Reshaping a nanobody against an IS200-like transposase domain

The binder covers an exposed strand edge, flanked by helices, on a bacterial transposase IS200-like domain-containing protein. It is a nanobody whose third binding loop, CDR3, runs along that strand, while CDR1 and CDR2 lie against a neighbouring helix and the loop leading into it.

Target sequence: MPGTYSQILLHIVYSTKHREPWITDDIAERLYSYIGGIVRAEGGSLYSIGGIEDHVHLYLRWKPGTAVSDLMRTVKARSSLWIHNTFPHMAAFAWQEGYSVFSVSKSQEDAVKRYIATQAEHHQKGDFKSELLRLLRAHGVEFEERYVFD

Starting nanobody: QVQLQESGGGLVQAGGSLRLSCAASGRTSSRFTMGWFRQAPGKEREFVTAIFGSGGLTNYADSVKGRFTISRDNAKNTAYLQMNSLKPEDTAVYYCAGVSGFFSVFDEFYRYWGQGTQVTVSS

All structures and binding effects here are predicted by computation, not measured in a laboratory. Numbering is sequential along each chain and follows no antibody scheme. Substituted residues are always the binder's, and the partners they touch are the target's. Each round builds on the working design, the best so far.

1. Arg31 goes to Val in CDR1, with Phe102 to Gln and Ser104 to Val in CDR3. Arg31 makes a salt bridge with Asp25 and hydrogen bonds nearby, Phe102 nestles among Ile49, His57, Ile116 and Ala120, and Ser104 hydrogen-bonds to Ser48. Carrying these substitutions, the nanobody is predicted to bind more weakly than the starting design. The pose shifts, Val31 has no lasting partner, and Gln102 and Val104 only graze the strand. Lost polar bonds and lost aromatic packing may both contribute.

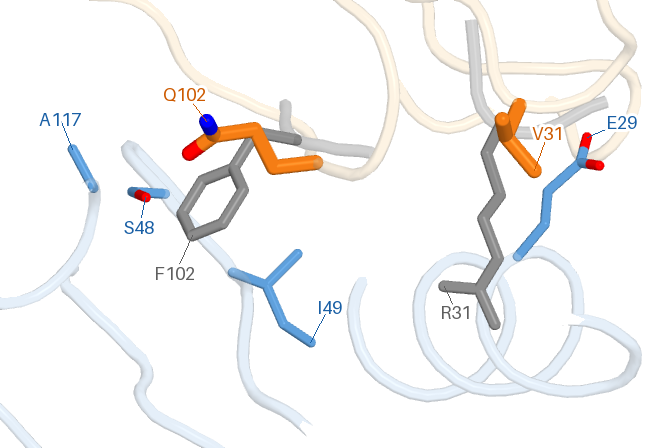
Arg31 to Val and Phe102 to Gln near target Glu29, Ser48 and Ile49, with the old binder overlaid on the new pose (old side chains gray, new orange, target residues blue). Throughout, dashed lines are the polar contacts of just the one model drawn; the text follows the consensus of the predictions, so the two can differ.

2. Gly56 goes to Trp in CDR2, and Phe102 to Trp. The Gly56 backbone bonds to Glu29 and Ser33, while Phe102 occupies the pocket between Ile49 and Ile116. With both in the sequence, predicted affinity is higher, and this becomes the working design. Trp56 keeps the backbone bonds and rests against Glu29, and Trp102 keeps the same pocket partners. The larger rings plausibly bury more surface, though either could be responsible.

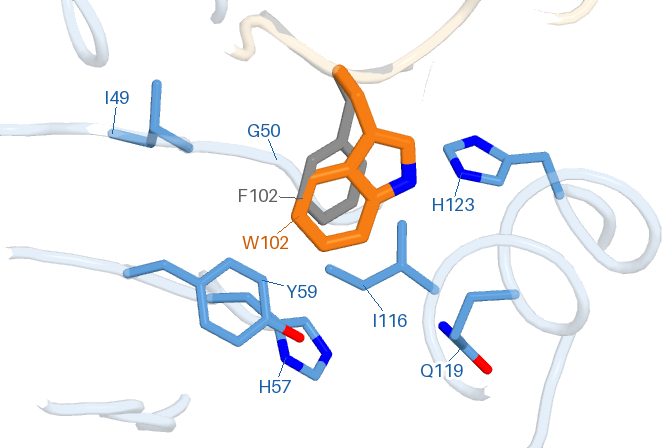
Phe102 to Trp among target Ile49, Gly50, His57 and Ile116.

3. Ser100 goes to Leu and Ser104 to Arg, both in CDR3. Ser100 has no regular partner, whereas Ser104 bonds to Ser48. There is reason to expect much weaker binding. No reliable bound structure emerges, so contacts cannot explain this, but arginine may be too long for the space beside the strand.

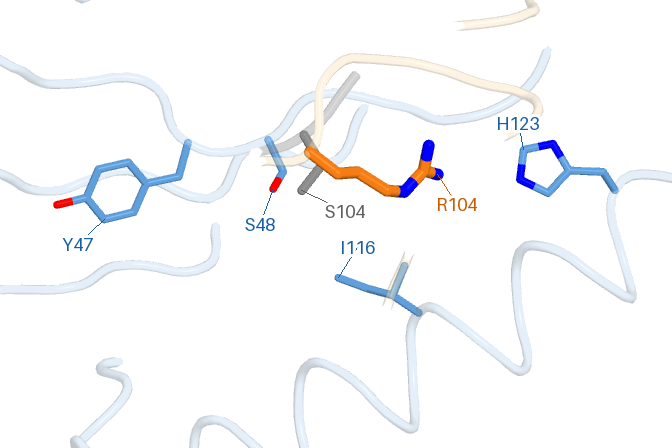
Ser104 to Arg, overlaid on the earlier pose, near target Tyr47, Ser48 and Ile116.

4. Ser54 goes to Asp in CDR2, and Ser104 to Ile. Their hydroxyls bond to Glu29 and Ser48, respectively. The variant shows far poorer computed binding. Asp54 sets a negative charge beside Glu29, neighbouring backbone bonds to that glutamate disappear, and Ile104 touches Ser48 without bonding. Charge repulsion and the missing hydroxyls are both plausible causes.

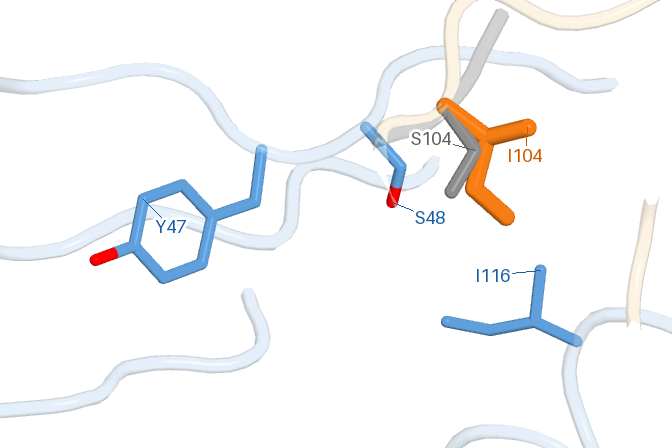
Ser104 to Ile beside target Tyr47, Ser48 and Ile116.

5. Ser54 goes to Asp, with Gly101 to Asn and Phe109 to Ser in CDR3. Ser54 bonds to Glu29, Gly101 skims the strand, and Phe109 leans on Ser48 and Ile116. This variant is expected to bind much less avidly than the working design. Asn101 gains a bond to His123, but Asp54 again faces Glu29 and Ser109 hardly reaches the target. Repulsion and lost packing probably outweigh the gain.

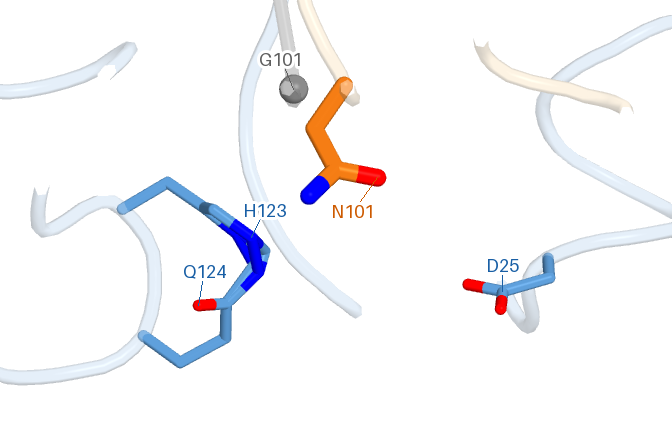
Gly101 to Asn near target Asp25, His123 and Gln124.

6. Ser30 goes to Lys, Leu57 to Val and Glu108 to Leu, one in each loop. Ser30 bonds to the Asp25 backbone, Leu57 touches Tyr32 and Ser33, and Glu108 pairs with Lys113 close to the acidic Asp110. In the model, the variant behaves about like the working design, which is retained. Lys30 touches Asp25, Val57 keeps its partners, and Leu108 meets target Glu109. Relief from repulsion may offset the lost salt bridge.

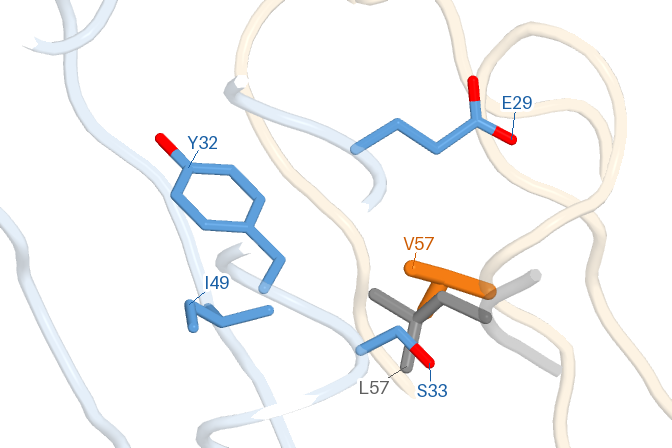
Leu57 to Val near target Glu29, Tyr32 and Ser33.

7. Phe103 goes to Glu and Ser104 to His. Phe103 lies against Ile49 and pairs with it backbone to backbone, next to Ser104's bond with Ser48. Carrying both, the nanobody is predicted to be a far weaker binder. It cannot be placed with confidence. A charge and a bulkier neighbour could plausibly disrupt the close pairing of strands.

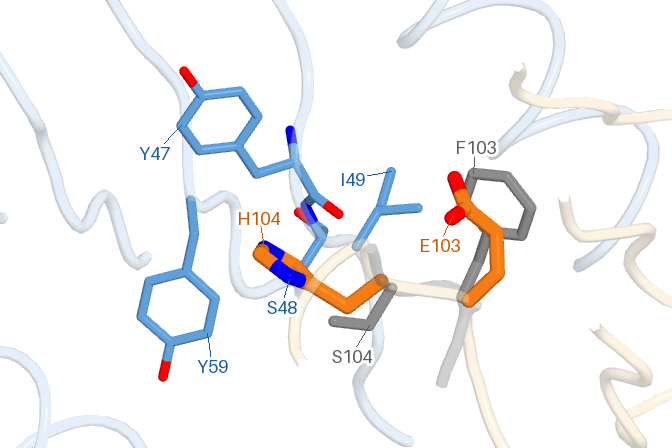
Phe103 to Glu and Ser104 to His, overlaid on the earlier pose, near target Tyr47, Ser48 and Ile49.

8. Arg31 goes to Met, and Phe52 to Lys in CDR2. Arg31 pairs with Asp25 and bonds to Tyr32 and the Ile23 and Gly51 backbones, while Phe52 covers Glu29 and Tyr32. Once these are in the sequence, computed affinity is much lower. In a shifted pose, Met31 offers only packing, Lys52 bonds to the Glu29 backbone, and other CDR2 bonds to Glu29 vanish. Packing may be a poor replacement for those polar bonds.

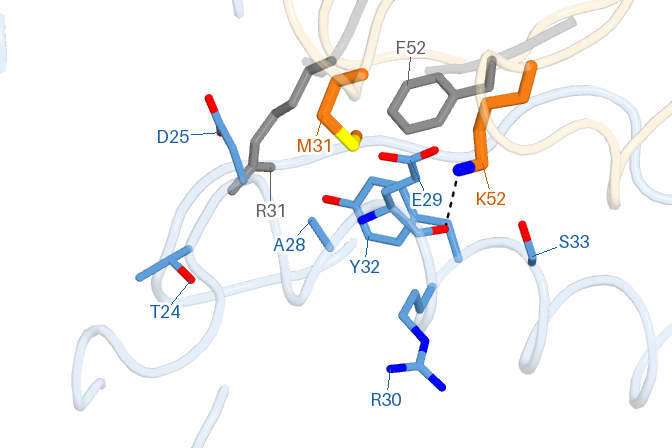
Arg31 to Met and Phe52 to Lys near target Asp25, Glu29 and Tyr32.

9. Gly101 goes to Glu, Phe103 to Pro and Phe109 to His. Gly101 brushes the strand, Phe103 pairs with Ile49, and Phe109 contacts Ser48 and Ile116. There is reason to expect far weaker binding. The model finds no dependable placement. One possible cause is that proline, lacking a backbone NH, interrupts strand pairing.

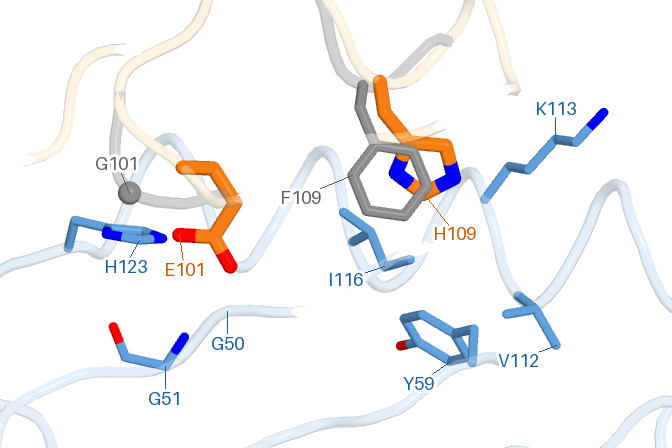
Gly101 to Glu and Phe109 to His, overlaid on the earlier pose, near target Gly51, Lys113 and Ile116.

10. Phe52 goes to Ser, Leu57 to Pro and Phe109 to Pro. The first two cover the helix around Tyr32, and Phe109 meets Ser48 and Ile116. The variant shows much poorer predicted binding. Its position on the target is unresolved, but removing hydrophobic side chains while constraining two loops with proline could spoil the fit.

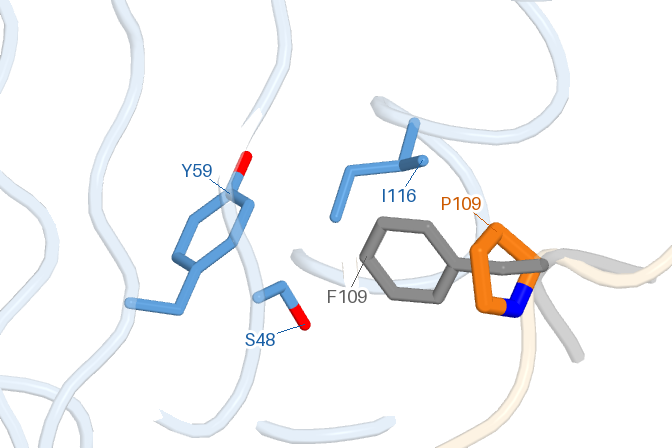
Phe109 to Pro, overlaid on the earlier pose, near target Ser48, Tyr59 and Ile116.

11. Trp102 goes to Tyr and Val105 to Phe in CDR3. Trp102 fills the pocket by Ile49, and Val105 touches Tyr47 and pairs with its backbone. The variant is expected to bind less avidly than the working design. Both new residues keep the same partners, so local contacts do not explain it. Binder Trp56 loses its bond to Ser33 and Leu57 leaves Tyr32, suggesting a subtle change in seating.

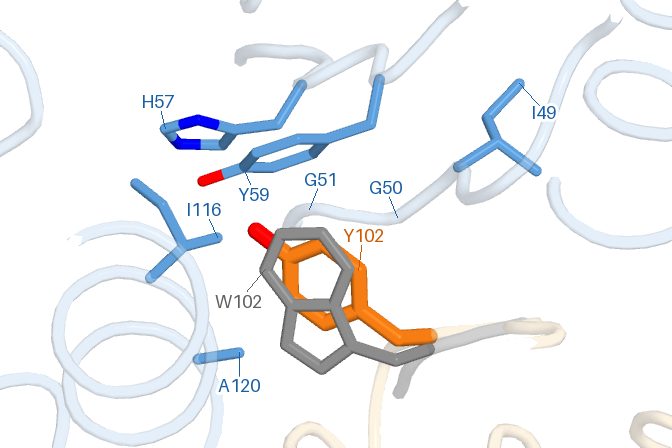
Trp102 to Tyr among target Ile49, His57, Ile116 and Ala120.

12. Trp102 goes to His and Val105 to Lys, replacing the same pocket residue and Tyr47 partner. The variant behaves as a compromised binder in the prediction. His102 bonds to Ser48 but loses His57 and Ile116, and Lys105 no longer pairs with Tyr47. An underfilled pocket and a frayed strand pairing are likely reasons.

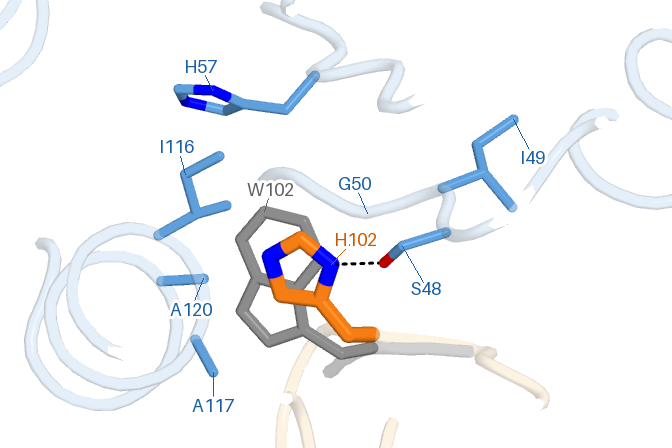
Trp102 to His near target Ser48, Ile49, His57 and Ile116.

13. Phe52 goes to Thr, Phe106 to Tyr and Phe109 to Asn. Phe52 touches Glu29 and Tyr32, Phe106 in CDR3 touches Tyr47 and Lys113, and Phe109 touches Ser48 and Ile116. With these changes, the nanobody is predicted to be a weaker binder. Each gains a hydrogen bond, to Glu29, Glu109 and the Lys113 backbone respectively, while other bonds in CDR1 and CDR2 are lost. New polar bonds compete with water and may not repay the loss of aromatic packing.

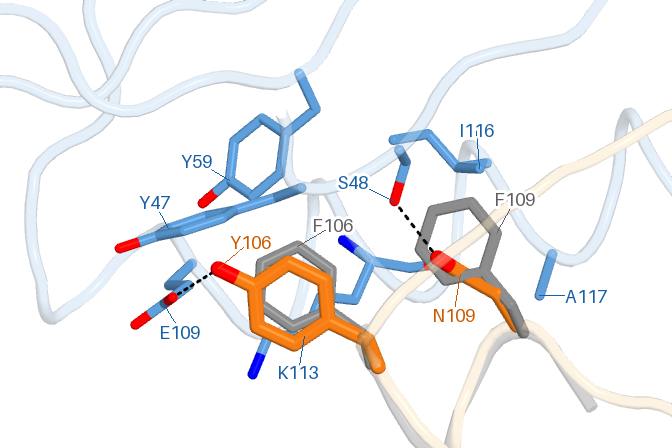
Phe106 to Tyr and Phe109 to Asn near target Tyr47, Glu109, Lys113 and Ile116.

14. Trp56 goes to Gly and Trp102 to Tyr. Trp56 rests on Glu29 and bonds through its backbone to Glu29 and Ser33, while Trp102 sits in the pocket. With this pair in place, modelled affinity is lower. Gly56 only grazes Ser33, whereas Tyr102 keeps the pocket partners and adds Gly51. A looser CDR2 may be the cause, although Tyr102 also accompanies the decline in round 11.

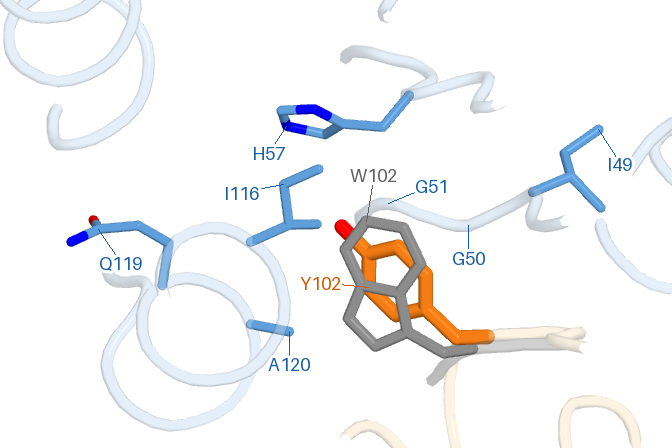
Trp102 to Tyr near target Ile49, Gly51, His57 and Ile116.

15. Phe52 goes to Met and Gly101 to Arg. Phe52 covers Glu29 and Tyr32, and Gly101 passes lightly over Ile49 through Gly51. There is reason to expect stronger binding, and both substitutions join the working design. Met52 adds Ser33 to its contacts. Arg101 forms a salt bridge with Asp25 and bonds to Tyr32 and the backbones of Ile23, Gly51 and Ile52, while binder Arg31 gives up Asp25 and Ile23. Since one arginine largely replaces another, the gain may also reflect CDR2 settling, with binder Leu57 now reaching Gly36 and Leu46.

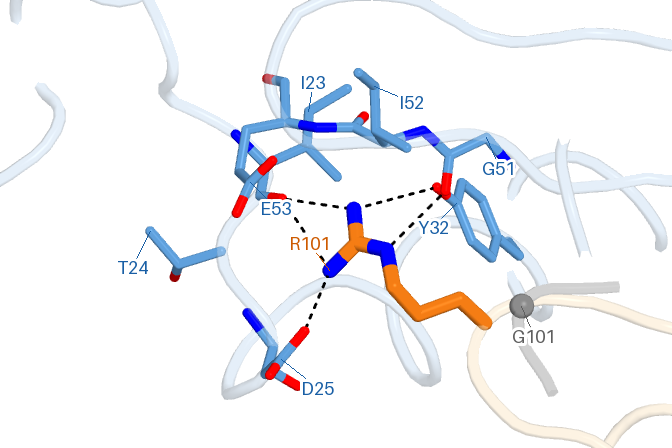
Gly101 to Arg among target Ile23, Asp25, Tyr32, Gly51 and Ile52.

16. Ser54 goes to Gln and Asn59 to Pro in CDR2, with Glu108 to Asp. Ser54 bonds to Glu29 and Ser33, Asn59 bonds to the Leu46 backbone, and Glu108 pairs with Lys113. The variant shows poorer modelled binding. Gln54 keeps only its backbone bond, Pro59 makes no lasting contact, and binder Leu57 and Thr58 also lose contacts. Asp108 preserves the salt bridge, so CDR2 is the likelier source of the decline.

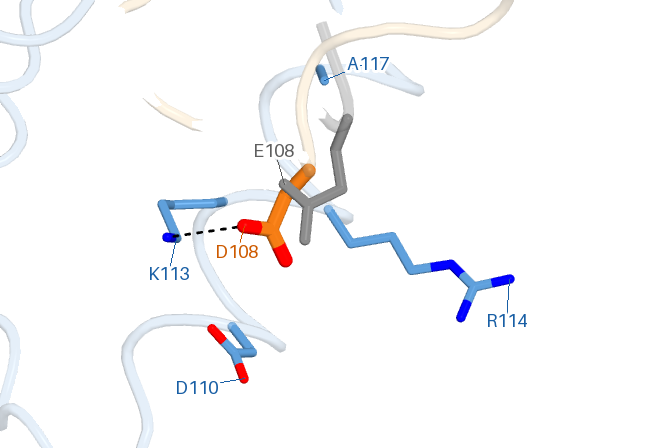
Glu108 to Asp near target Asp110, Lys113 and Arg114.

17. Ser29 goes to Phe in CDR1, with Leu57 to Phe and Thr58 to Ser in CDR2. Ser29 has no regular partner, Leu57 touches Ser33, Gly36 and Leu46, and the Thr58 backbone bonds to Arg40. The variant is expected to bind more avidly, and it becomes the working design. Phe57 extends its contacts to Gly37 and Arg40, Ser58 keeps the backbone bond, and Phe29 stays unengaged. The target's glycines leave a flat patch that plausibly suits a ring, though Phe57 is not tested alone.

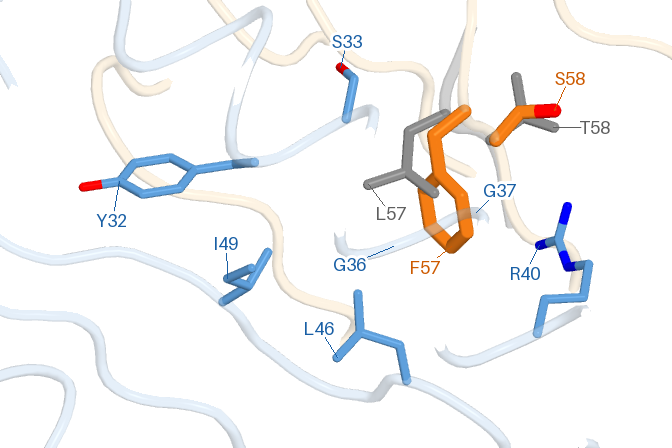
Leu57 to Phe and Thr58 to Ser near target Gly36, Gly37, Arg40 and Leu46.

18. Arg101 goes to Asn and Glu108 to Asp. Arg101 pairs with Asp25 and bonds to the surrounding target backbone, while Glu108 pairs with Lys113. The variant is computed to behave about like the working design, which stays unchanged. Asn101 only hydrogen-bonds to Asp25, and Asp108 bridges both Lys113 and Arg114. Either the effects cancel, or arginine's network matters less than its extent suggests.

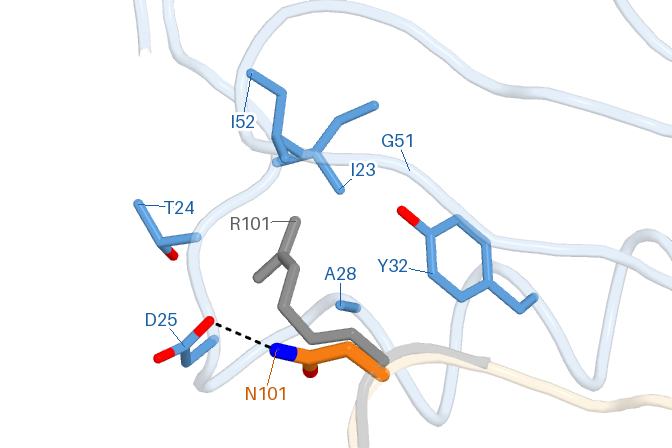
Arg101 to Asn near target Ile23, Asp25, Tyr32 and Gly51.

The best design is the one from round 17, predicted to bind far better than the start. It carries Ser29 to Phe, Phe52 to Met, Gly56 to Trp, Leu57 to Phe, Thr58 to Ser, Gly101 to Arg and Phe102 to Trp.

Final nanobody: QVQLQESGGGLVQAGGSLRLSCAASGRTFSRFTMGWFRQAPGKEREFVTAIMGSGWFSNYADSVKGRFTISRDNAKNTAYLQMNSLKPEDTAVYYCAGVSRWFSVFDEFYRYWGQGTQVTVSS

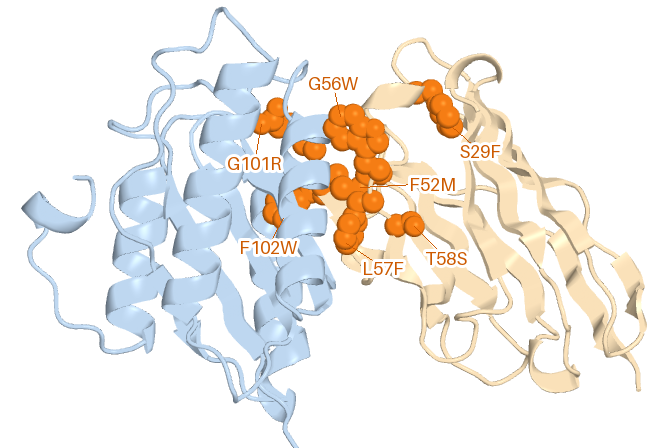
The final complex, with the target pale blue, the binder pale orange, and side chains that differ from the start as orange spheres.

The predictions favor a CDR3 that pairs with the target's strand edge, through binder Phe103 and Val105 against target Ile49 and Tyr47. Between them they favor a small hydroxyl side chain, since every variant replacing Ser104 fares worse. They also favor a large ring at binder position 102, with tryptophan preferred, and phenylalanine at 109 against target Ile116. Beside target Asp25 they favor a hydrogen-bond donor, supplied by binder Arg31 or Arg101, though Asn101 is tolerated alongside Asp108.

On the helix side, the favored CDR2 combines broad hydrophobic side chains (Met52, Trp56 and Phe57) with small polar ones (Ser54 and Asn59). Binder position 108 appears tolerant. Because the substitutions come in groups, each preference is an inference, but the predictions argue against an acid beside target Glu29, bulk at binder position 104, charges at 103 to 105, prolines in the contacting stretches, and smaller polar residues in place of the interface rings.